The binder covers a surface of strands and loops on an mRNA interferase from Bacillaceae, where hydrophobic side chains lie among polar and charged ones and exposed backbone. The binder is a nanobody, with three binding loops (CDR1 to CDR3) on a supporting framework.

Target: MNVNKGDVYLADLGKGIESEQGGIRPVVIVSNHINNCYSPTVTIVPVTGQITEAKLPTHVELGFLINQERKSVVLVEQIKTISKKRLLQFITSLDSKLIDEIDDSISIQMQLVDF

Starting nanobody: QVQLVETGGGLVQAGGSLRLSCATSGFILSKNILGWYRQAPGKERELVASILSDGNIDYADSVKGRFTISRDNAKNTISLEMNSLKPDDTAVYYCNIVDEENDFLTNWGQGTQVTVSS

Co-folded model of the target and the binder:
């Protein structure tokens, strides 16, 4: 399976605990090219249609990209590694501006930058 | 109330055909992600076929060309036409809706058994 950074896939994340994003939902591939070519796993950030908690600086809005009638948000703070076998169906690819926003949010999440 | 009820499973000889149907209520099918999954004994549940809300369809490689997923928005049904069945297709088949209008909430039917004899 050949995946690229910035691709959006439908993925089976399994059962989450409490606020963990689980179930079958869109995810964004954020792992680098070398990982995506050679590893059986990928690093992802999940997509949600609702923010049920306080808004965080690590939330990246996708607007209507995933659903034409409802806005969606990437929860970068819930970054995780999953098996490529959990990837079900390709949905779309994000443009470079959104990928840069997600990369910036990963830096915020890991406290690589001041905010 | 939301419901998904699968019908159409059964015993069939290899090379035969079956049509599975999933009666749904509480959903607008054209606005959601639809799927058929299957689980054989001792194996993990796997995706068989899916329809994204934009109408894009995908199939597992093992069923491509033999199975056809469809939806009927007026009848609120999701269907799986299964042709050229093989013993390896033996499993419990589940229909599934990912509710894009409700935070991608996953909804499963109870499953219907398909058994393909050689």
């Amino acid at each position: 399976m050949n995946v690229n950074k910035g691709d959006v896939y439908l993925a089976d994340l399994g059962k989450g605990i409490e606020s963990e994003q689980g179930g079958i939902r869109p995810v964004v591939i954020v792992s680098n090219h070398i990982n995506n070519c050679y590893s059986p796993t990928v690093t992802i950030v999940p997509v949600t249609g609702q923010i049920t908690e306080a808004k965080l600086p690590t939330h990246v809005e996708l607007g209507f990209l995933i659903n034409q009638e409802r806005k969606s948000v990437v929860l970068v703070e819930q970054i995780k590694t999953i098996s490529k076998k959990r990837l079900l169906q390709f949905i779309t690819s994000l443009d470079s501006k959104l990928i840069d926003e997600i990369d910036d949010s990963i830096s915020i999440q890991m406290q690589l930058v001041d905010f | 109330q939301v419901q998904l009820v699968e019908t159409g499973g059964g015993l069939v000889q290899a090379g035969g055909s079956l049509r599975l149907s999933c009666a749904t209520s509480g959903f607008i099918l054209s606005k959601n992600i639809l799927g058929w999954y299957r689980q054989a004994p001792g194996k993990e549940r796997e995706l068989v076929a899916s329809i994204l809300s934009d109408g894009n369809i995908d199939y597992a490689d093992s069923v491509k060309g033999r199975f056809t997923i469809s939806r009927d928005n007026a009848k609120n049904t999701i269907s799986l036409e299964m042709n050229s069945l093989k013993p390896d297709d033996t499993a419990v088949y589940y229909c599934n809706i990912v509710d894009e209008e409700n935070d991608f909430l996953t909804n499963w039917g109870q499953g219907t058994q398909v058994t393909v004899s050689s």

Numbering runs sequentially along each chain, without an antibody scheme. All structures and binding effects here are computed rather than measured, and could be mistaken. Replacements are always in the binder, and each design modifies and is compared with the best so far, called the working design.

## Design 1: position 58

Problem: D58 in CDR2 rests against target Q89. Is D58P predicted to be beneficial, detrimental or neutral?

Solution: Strongly detrimental, and it is dropped. No reliable bound arrangement emerges. Proline restricts the backbone and lacks an amide hydrogen, so it may distort this stretch.

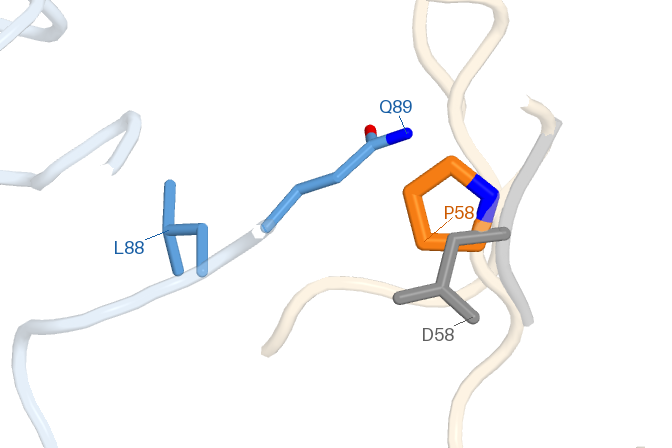
D58P, overlaid on the earlier pose near target L88 and Q89, with the old side chain gray, the new one orange and target residues blue. Each close-up shows one of several predicted models, with close polar atoms joined by dashes; the text goes by what most predictions agree on, which may be fewer bonds.

## Design 2: positions 100 and 101

Problem: In CDR3, E100 touches and hydrogen-bonds to target N67, while E101 lies near target E69. Do E100Q and E101L enhance predicted binding?

Solution: Yes, and both enter the working design. Q100 adds a backbone hydrogen bond to N67, and L101 lies against target E69 and R70, although binder D103 loses its salt bridge to target R25. Relief of the repulsion with E69 probably helps, but neither replacement is tested alone.

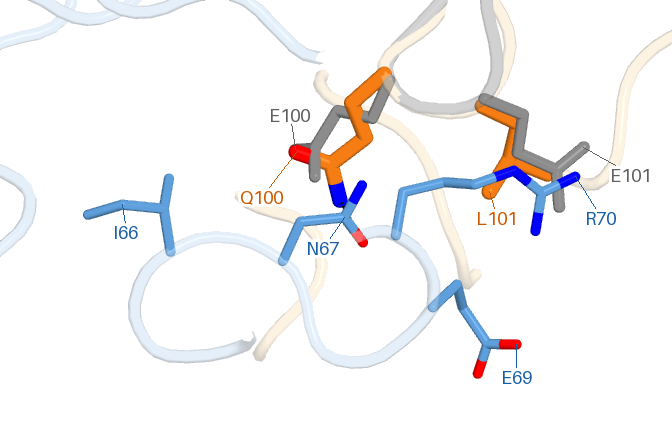
E100Q and E101L beside target N67, E69 and R70.

## Design 3: positions 50 and 103

Problem: S50 in CDR2 hydrogen-bonds to target Q89, and D103 in CDR3 to target T48 and the backbone of G49 and Q50. How do S50R and D103E affect modelled affinity?

Solution: They lower it sharply and are discarded. The complex cannot be placed with confidence. Both side chains are longer, and either might overshoot a close polar contact.

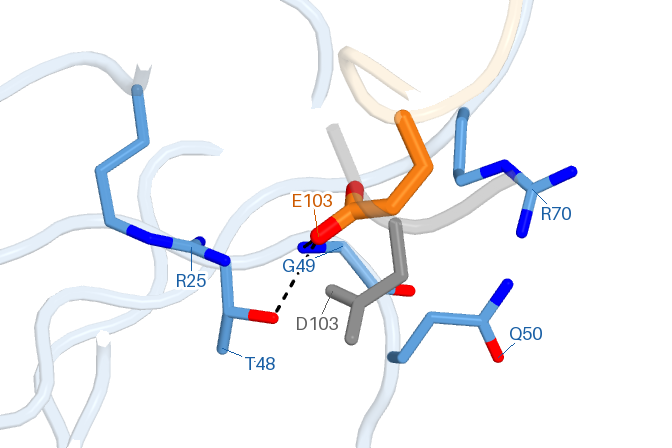
D103E near target T48, G49 and Q50.

## Design 4: position 50

Problem: S50 offers its hydroxyl to target Q89. Which label fits the predicted effect of S50T: beneficial, detrimental or neutral?

Solution: Neutral, so serine stays. Threonine keeps the hydrogen bond, presumably through its own hydroxyl, though binder N56 loses a backbone bond to Q89.

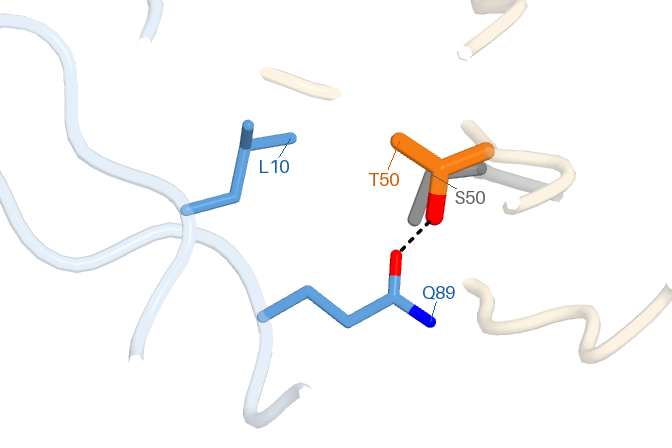
S50T with target L10 and Q89.

## Design 5: positions 52 and 106

Problem: L52 in CDR2 covers target Q89 and I91, and T106 in CDR3 hydrogen-bonds to the backbone of target I24. Should L52S with T106E strengthen binding?

Solution: No, predicted binding falls steeply, and neither is kept. S52 makes no lasting contact. E106 retains the bond and touches target G23, but approaches the acidic target D12. Lost hydrophobic cover and charge repulsion could both contribute.

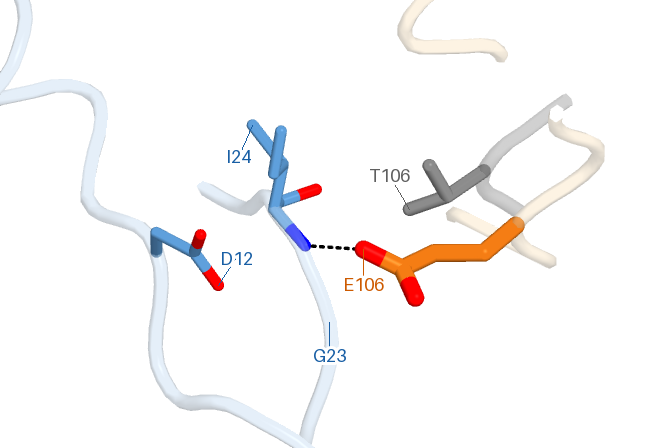
T106E near target D12, G23 and I24.

## Design 6: positions 58 and 104

Problem: D58 touches target Q89, while F104 in CDR3 sits against target R25, P26, V47 and T48. Classify D58E with F104L: enhancing, neutral or detrimental?

Solution: Severely detrimental to predicted affinity, and both are rejected. No dependable pose is found. Leucine may not fill the space of the aromatic ring, though D58E could also be responsible.

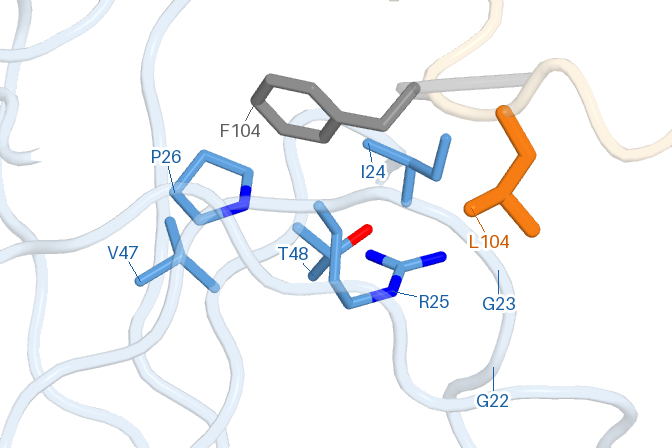
F104L among target R25, P26, V47 and T48.

## Design 7: position 100

Problem: Q100 touches target N67 and hydrogen-bonds to it through side chain and backbone. Choose a label for Q100Y: beneficial, detrimental or neutral.

Solution: Highly detrimental in the prediction, so glutamine stays. Tyrosine contacts target I66 and N67 without those bonds, and binder L101 leaves target E69. The bulky ring probably shifts the loop, and D103's restored salt bridge to target R25 does not compensate.

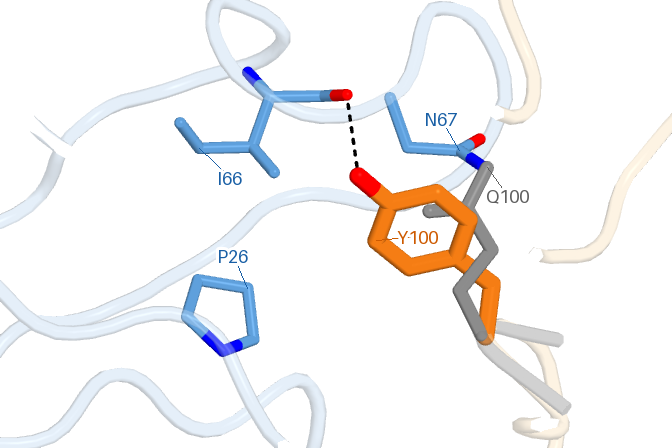
Q100Y beside target I66 and N67.

## Design 8: positions 57 and 58

Problem: I57 only grazes target Q89, and D58 rests on it. Do I57Y and D58Y improve computed binding?

Solution: No, they reduce it and are set aside. The tyrosines meet Q89 much as their predecessors do. Binder N56 and Q100 lose hydrogen bonds to target Q89 and N67 respectively, suggesting a disturbed fit.

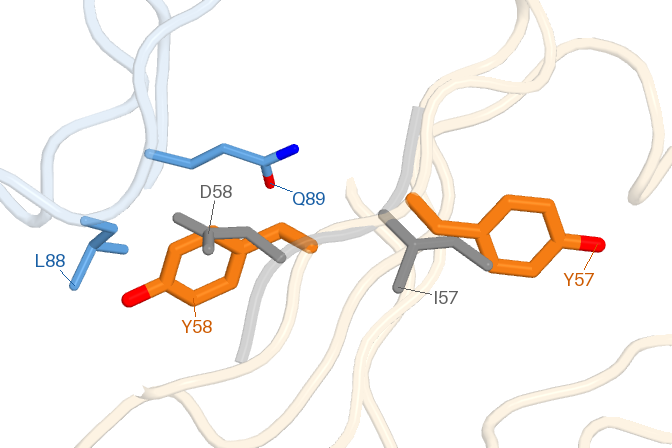
I57Y and D58Y near target L88 and Q89.

## Design 9: positions 31 and 106

Problem: K31 in CDR1 forms a salt bridge with target E69, and T106 bonds to the backbone of target I24. What do K31V and T106D do to expected affinity?

Solution: They weaken it greatly and are not retained. V31 touches E69 and makes a backbone hydrogen bond to target N67, but cannot pair charges. D106 touches target G23 and loses the I24 bond. Either loss might explain the drop.

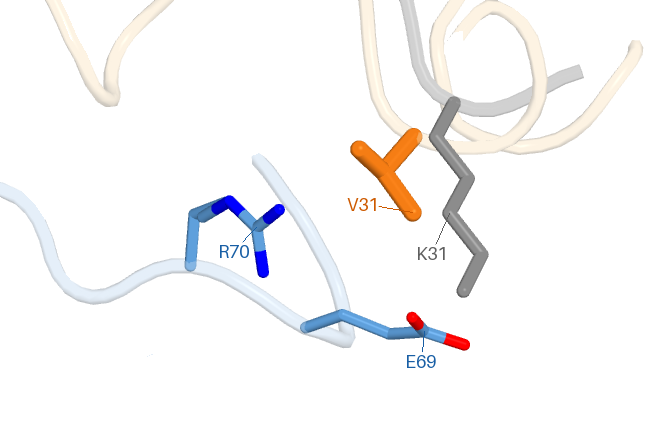
K31V beside target E69 and R70.

## Design 10: position 106

Problem: T106 hydrogen-bonds to the backbone of target I24. Is T106N beneficial, detrimental or neutral?

Solution: Beneficial by prediction, and it joins the working design. Asparagine keeps the bond and also nestles against target G23 and I24, though binder Q100 gives up a hydrogen bond to target N67. The amide probably fits more closely without bringing negative charge toward target D12.

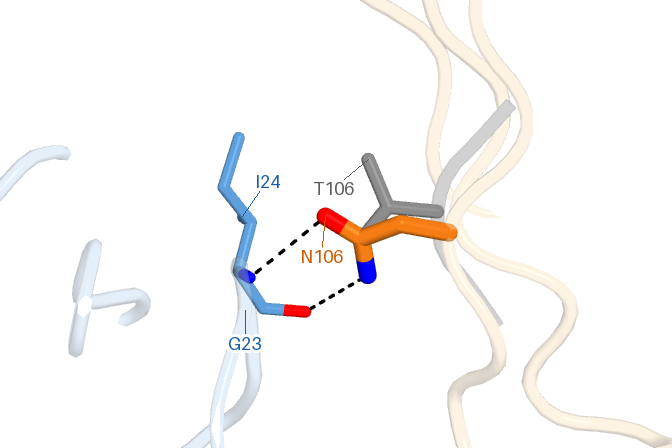
T106N against target G23 and I24.

## Design 11: positions 58 and 100

Problem: D58 lies on target Q89, and Q100 touches target N67 and holds it through a backbone hydrogen bond. Do D58A and Q100L enhance modelled binding?

Solution: Yes, and both are carried forward. These contacts survive, while binder L101 settles against target R70 and F104 reaches target G49. Apparently neither position needs a polar side chain, but their separate contributions are unknown.

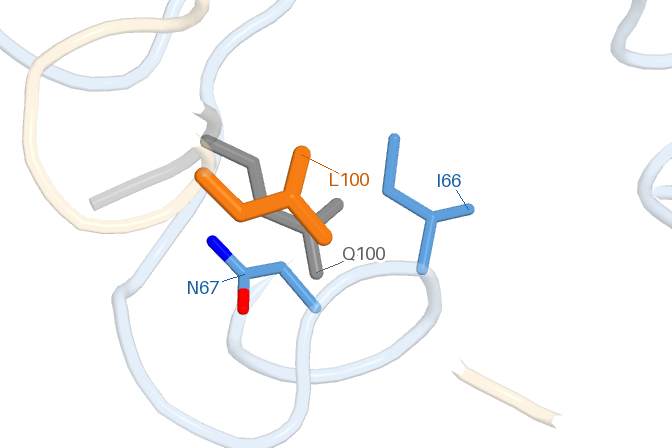
Q100L beside target I66 and N67.

## Design 12: positions 31 and 33

Problem: In CDR1, K31 pairs with target E69 and I33 leans on target L10. Classify the predicted effect of K31L with I33L.

Solution: Strongly detrimental, and both are dropped. L31 touches E69 and gains a backbone bond to target N67, but the salt bridge disappears. L33 merely brushes target L10 and P26. Losing lysine's charge is a plausible cause, as is leucine's different branching at 33.

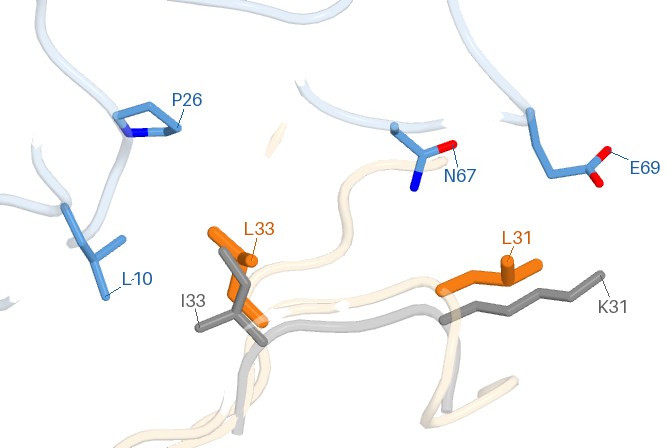
K31L and I33L with target L10, P26, N67 and E69.

## Design 13: positions 52 and 101

Problem: L52 covers target Q89 and I91, and L101 rests on target E69 and R70. Are L52W and L101K together beneficial, detrimental or neutral?

Solution: Very detrimental to computed binding, so both leucines stay. W52 contacts target L10 and I91 but leaves Q89. K101 touches E69 and makes a backbone bond to R70, yet forms no salt bridge, and binder K31 loses its own. Excess bulk at 52 or neighbouring positive charges may be at fault.

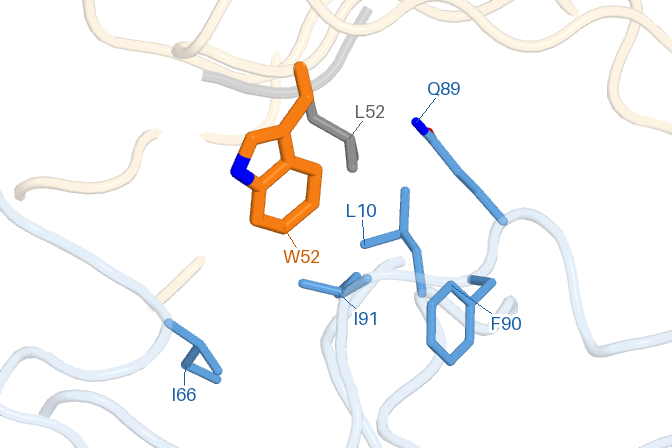
L52W near target L10, Q89 and I91.

## Design 14: position 98

Problem: V98 in CDR3 presses against target I24. Does V98A enhance predicted binding?

Solution: No, it reduces it greatly, and valine stays. Alanine scarcely reaches I24, and binder D103 loses its hold on target G49 and Q50. Valine seems both to cover a hydrophobic spot and to support the loop.

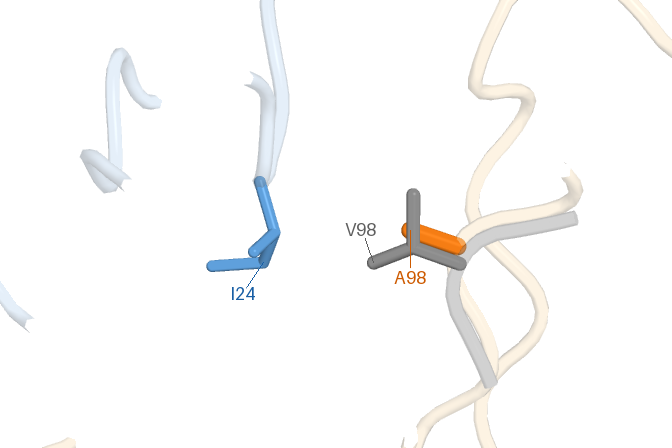
V98A facing target I24.

## Design 15: positions 52 and 103

Problem: L52 contacts target Q89 and I91, while D103 touches target G49 and Q50 and bonds to the Q50 backbone. How would you classify L52S with D103N?

Solution: Sharply detrimental to expected affinity, and neither is adopted. N103 adds hydrogen bonds to target T48 and G49, but S52 loses I91 and hardly meets Q89. L52S also appears in design 5, making it the likelier cause, though it is never isolated.

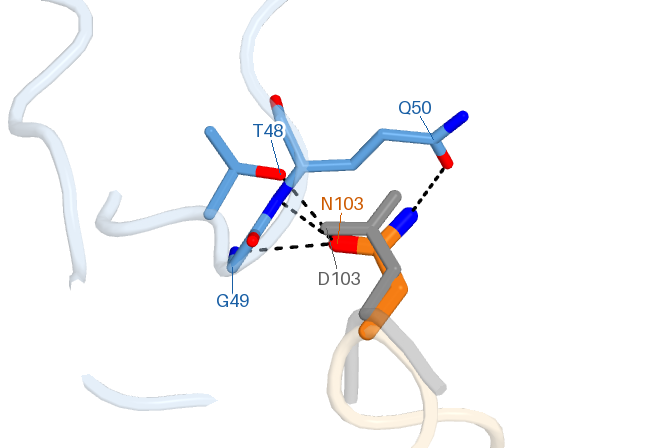
D103N beside target T48, G49 and Q50.

## Design 16: positions 100 and 104

Problem: L100 makes a backbone bond to target N67, and F104 spans target R25, P26 and V47 to G49. Choose a label for L100I with F104G.

Solution: Heavily detrimental in the model, and both are discarded. I100 touches target N67 and R70 without the bond, and G104 only skims target I24 and R25. Removing the ring probably leaves a large gap, although L100I may add to the loss.

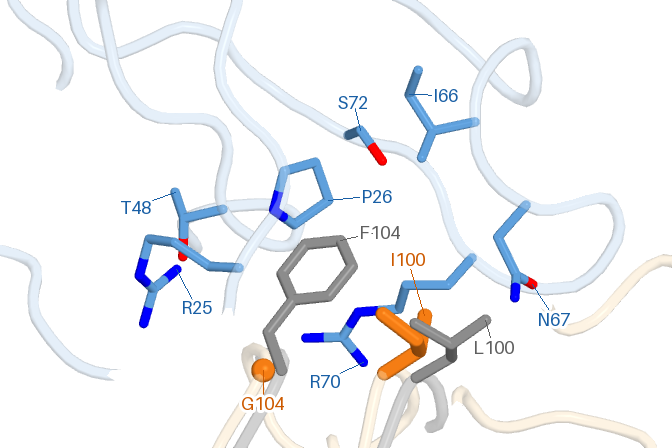
L100I and F104G with target R25, P26, T48, N67 and R70.

## Design 17: position 57

Problem: I57 has only glancing contact with target Q89. Does I57Y alone enhance predicted binding?

Solution: No, it reduces binding, and isoleucine stays. Tyrosine is just as marginal to Q89, so the contacts do not explain the result. It does suggest that I57Y could account for the decline in design 8.

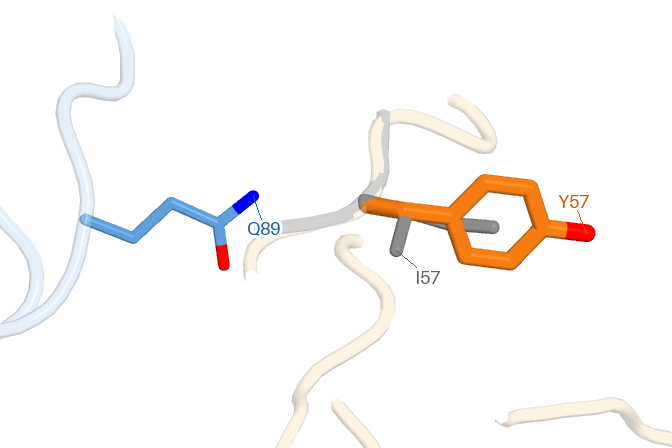
I57Y near target Q89.

## What the predictions favor

The best overall is design 11, which carries D58A, E100L, E101L and T106N. Its interface is confidently modelled, and it is predicted to bind far better than the starting nanobody.

Final nanobody: QVQLVETGGGLVQAGGSLRLSCATSGFILSKNILGWYRQAPGKERELVASILSDGNIAYADSVKGRFTISRDNAKNTISLEMNSLKPDDTAVYYCNIVDLLNDFLNNWGQGTQVTVSS

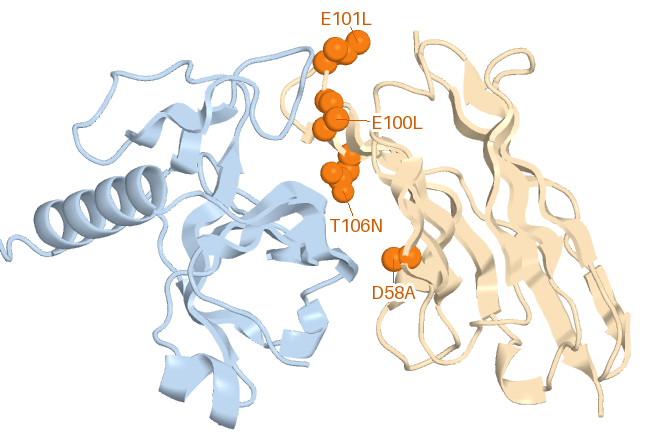
The final complex, with the target pale blue, the binder pale orange and side chains that differ from the start shown as orange spheres.

The predictions favor hydrophobic cover of the target's strands. Binder V98, Y37 and W108 meet target I24, Y37 and L47 meet target L88, I33 meets target L10, and L52 meets target I91. Binder F104 lays its ring across target R25, P26 and V47 to G49. Of these, only V98 is tested alone, and the framework residues are untested.

Around that core, the favored binder has lysine at 31 for target E69, arginine at 45 (also untested) for target D12, and leucines at 100 and 101 along target N67 to R70. Asparagine at 106 and aspartate at 103 bond to the target's backbone, while a small hydroxyl side chain at 50 and alanine at 58 suit target Q89.

The predictions argue against proline at 58, tyrosine at 57 or 100, and alanine at 98. Less certainly, because the evidence comes from paired replacements, they also discourage shrinking 52 or 104, removing the charge at 31, and placing acidic side chains near target D12 or E69.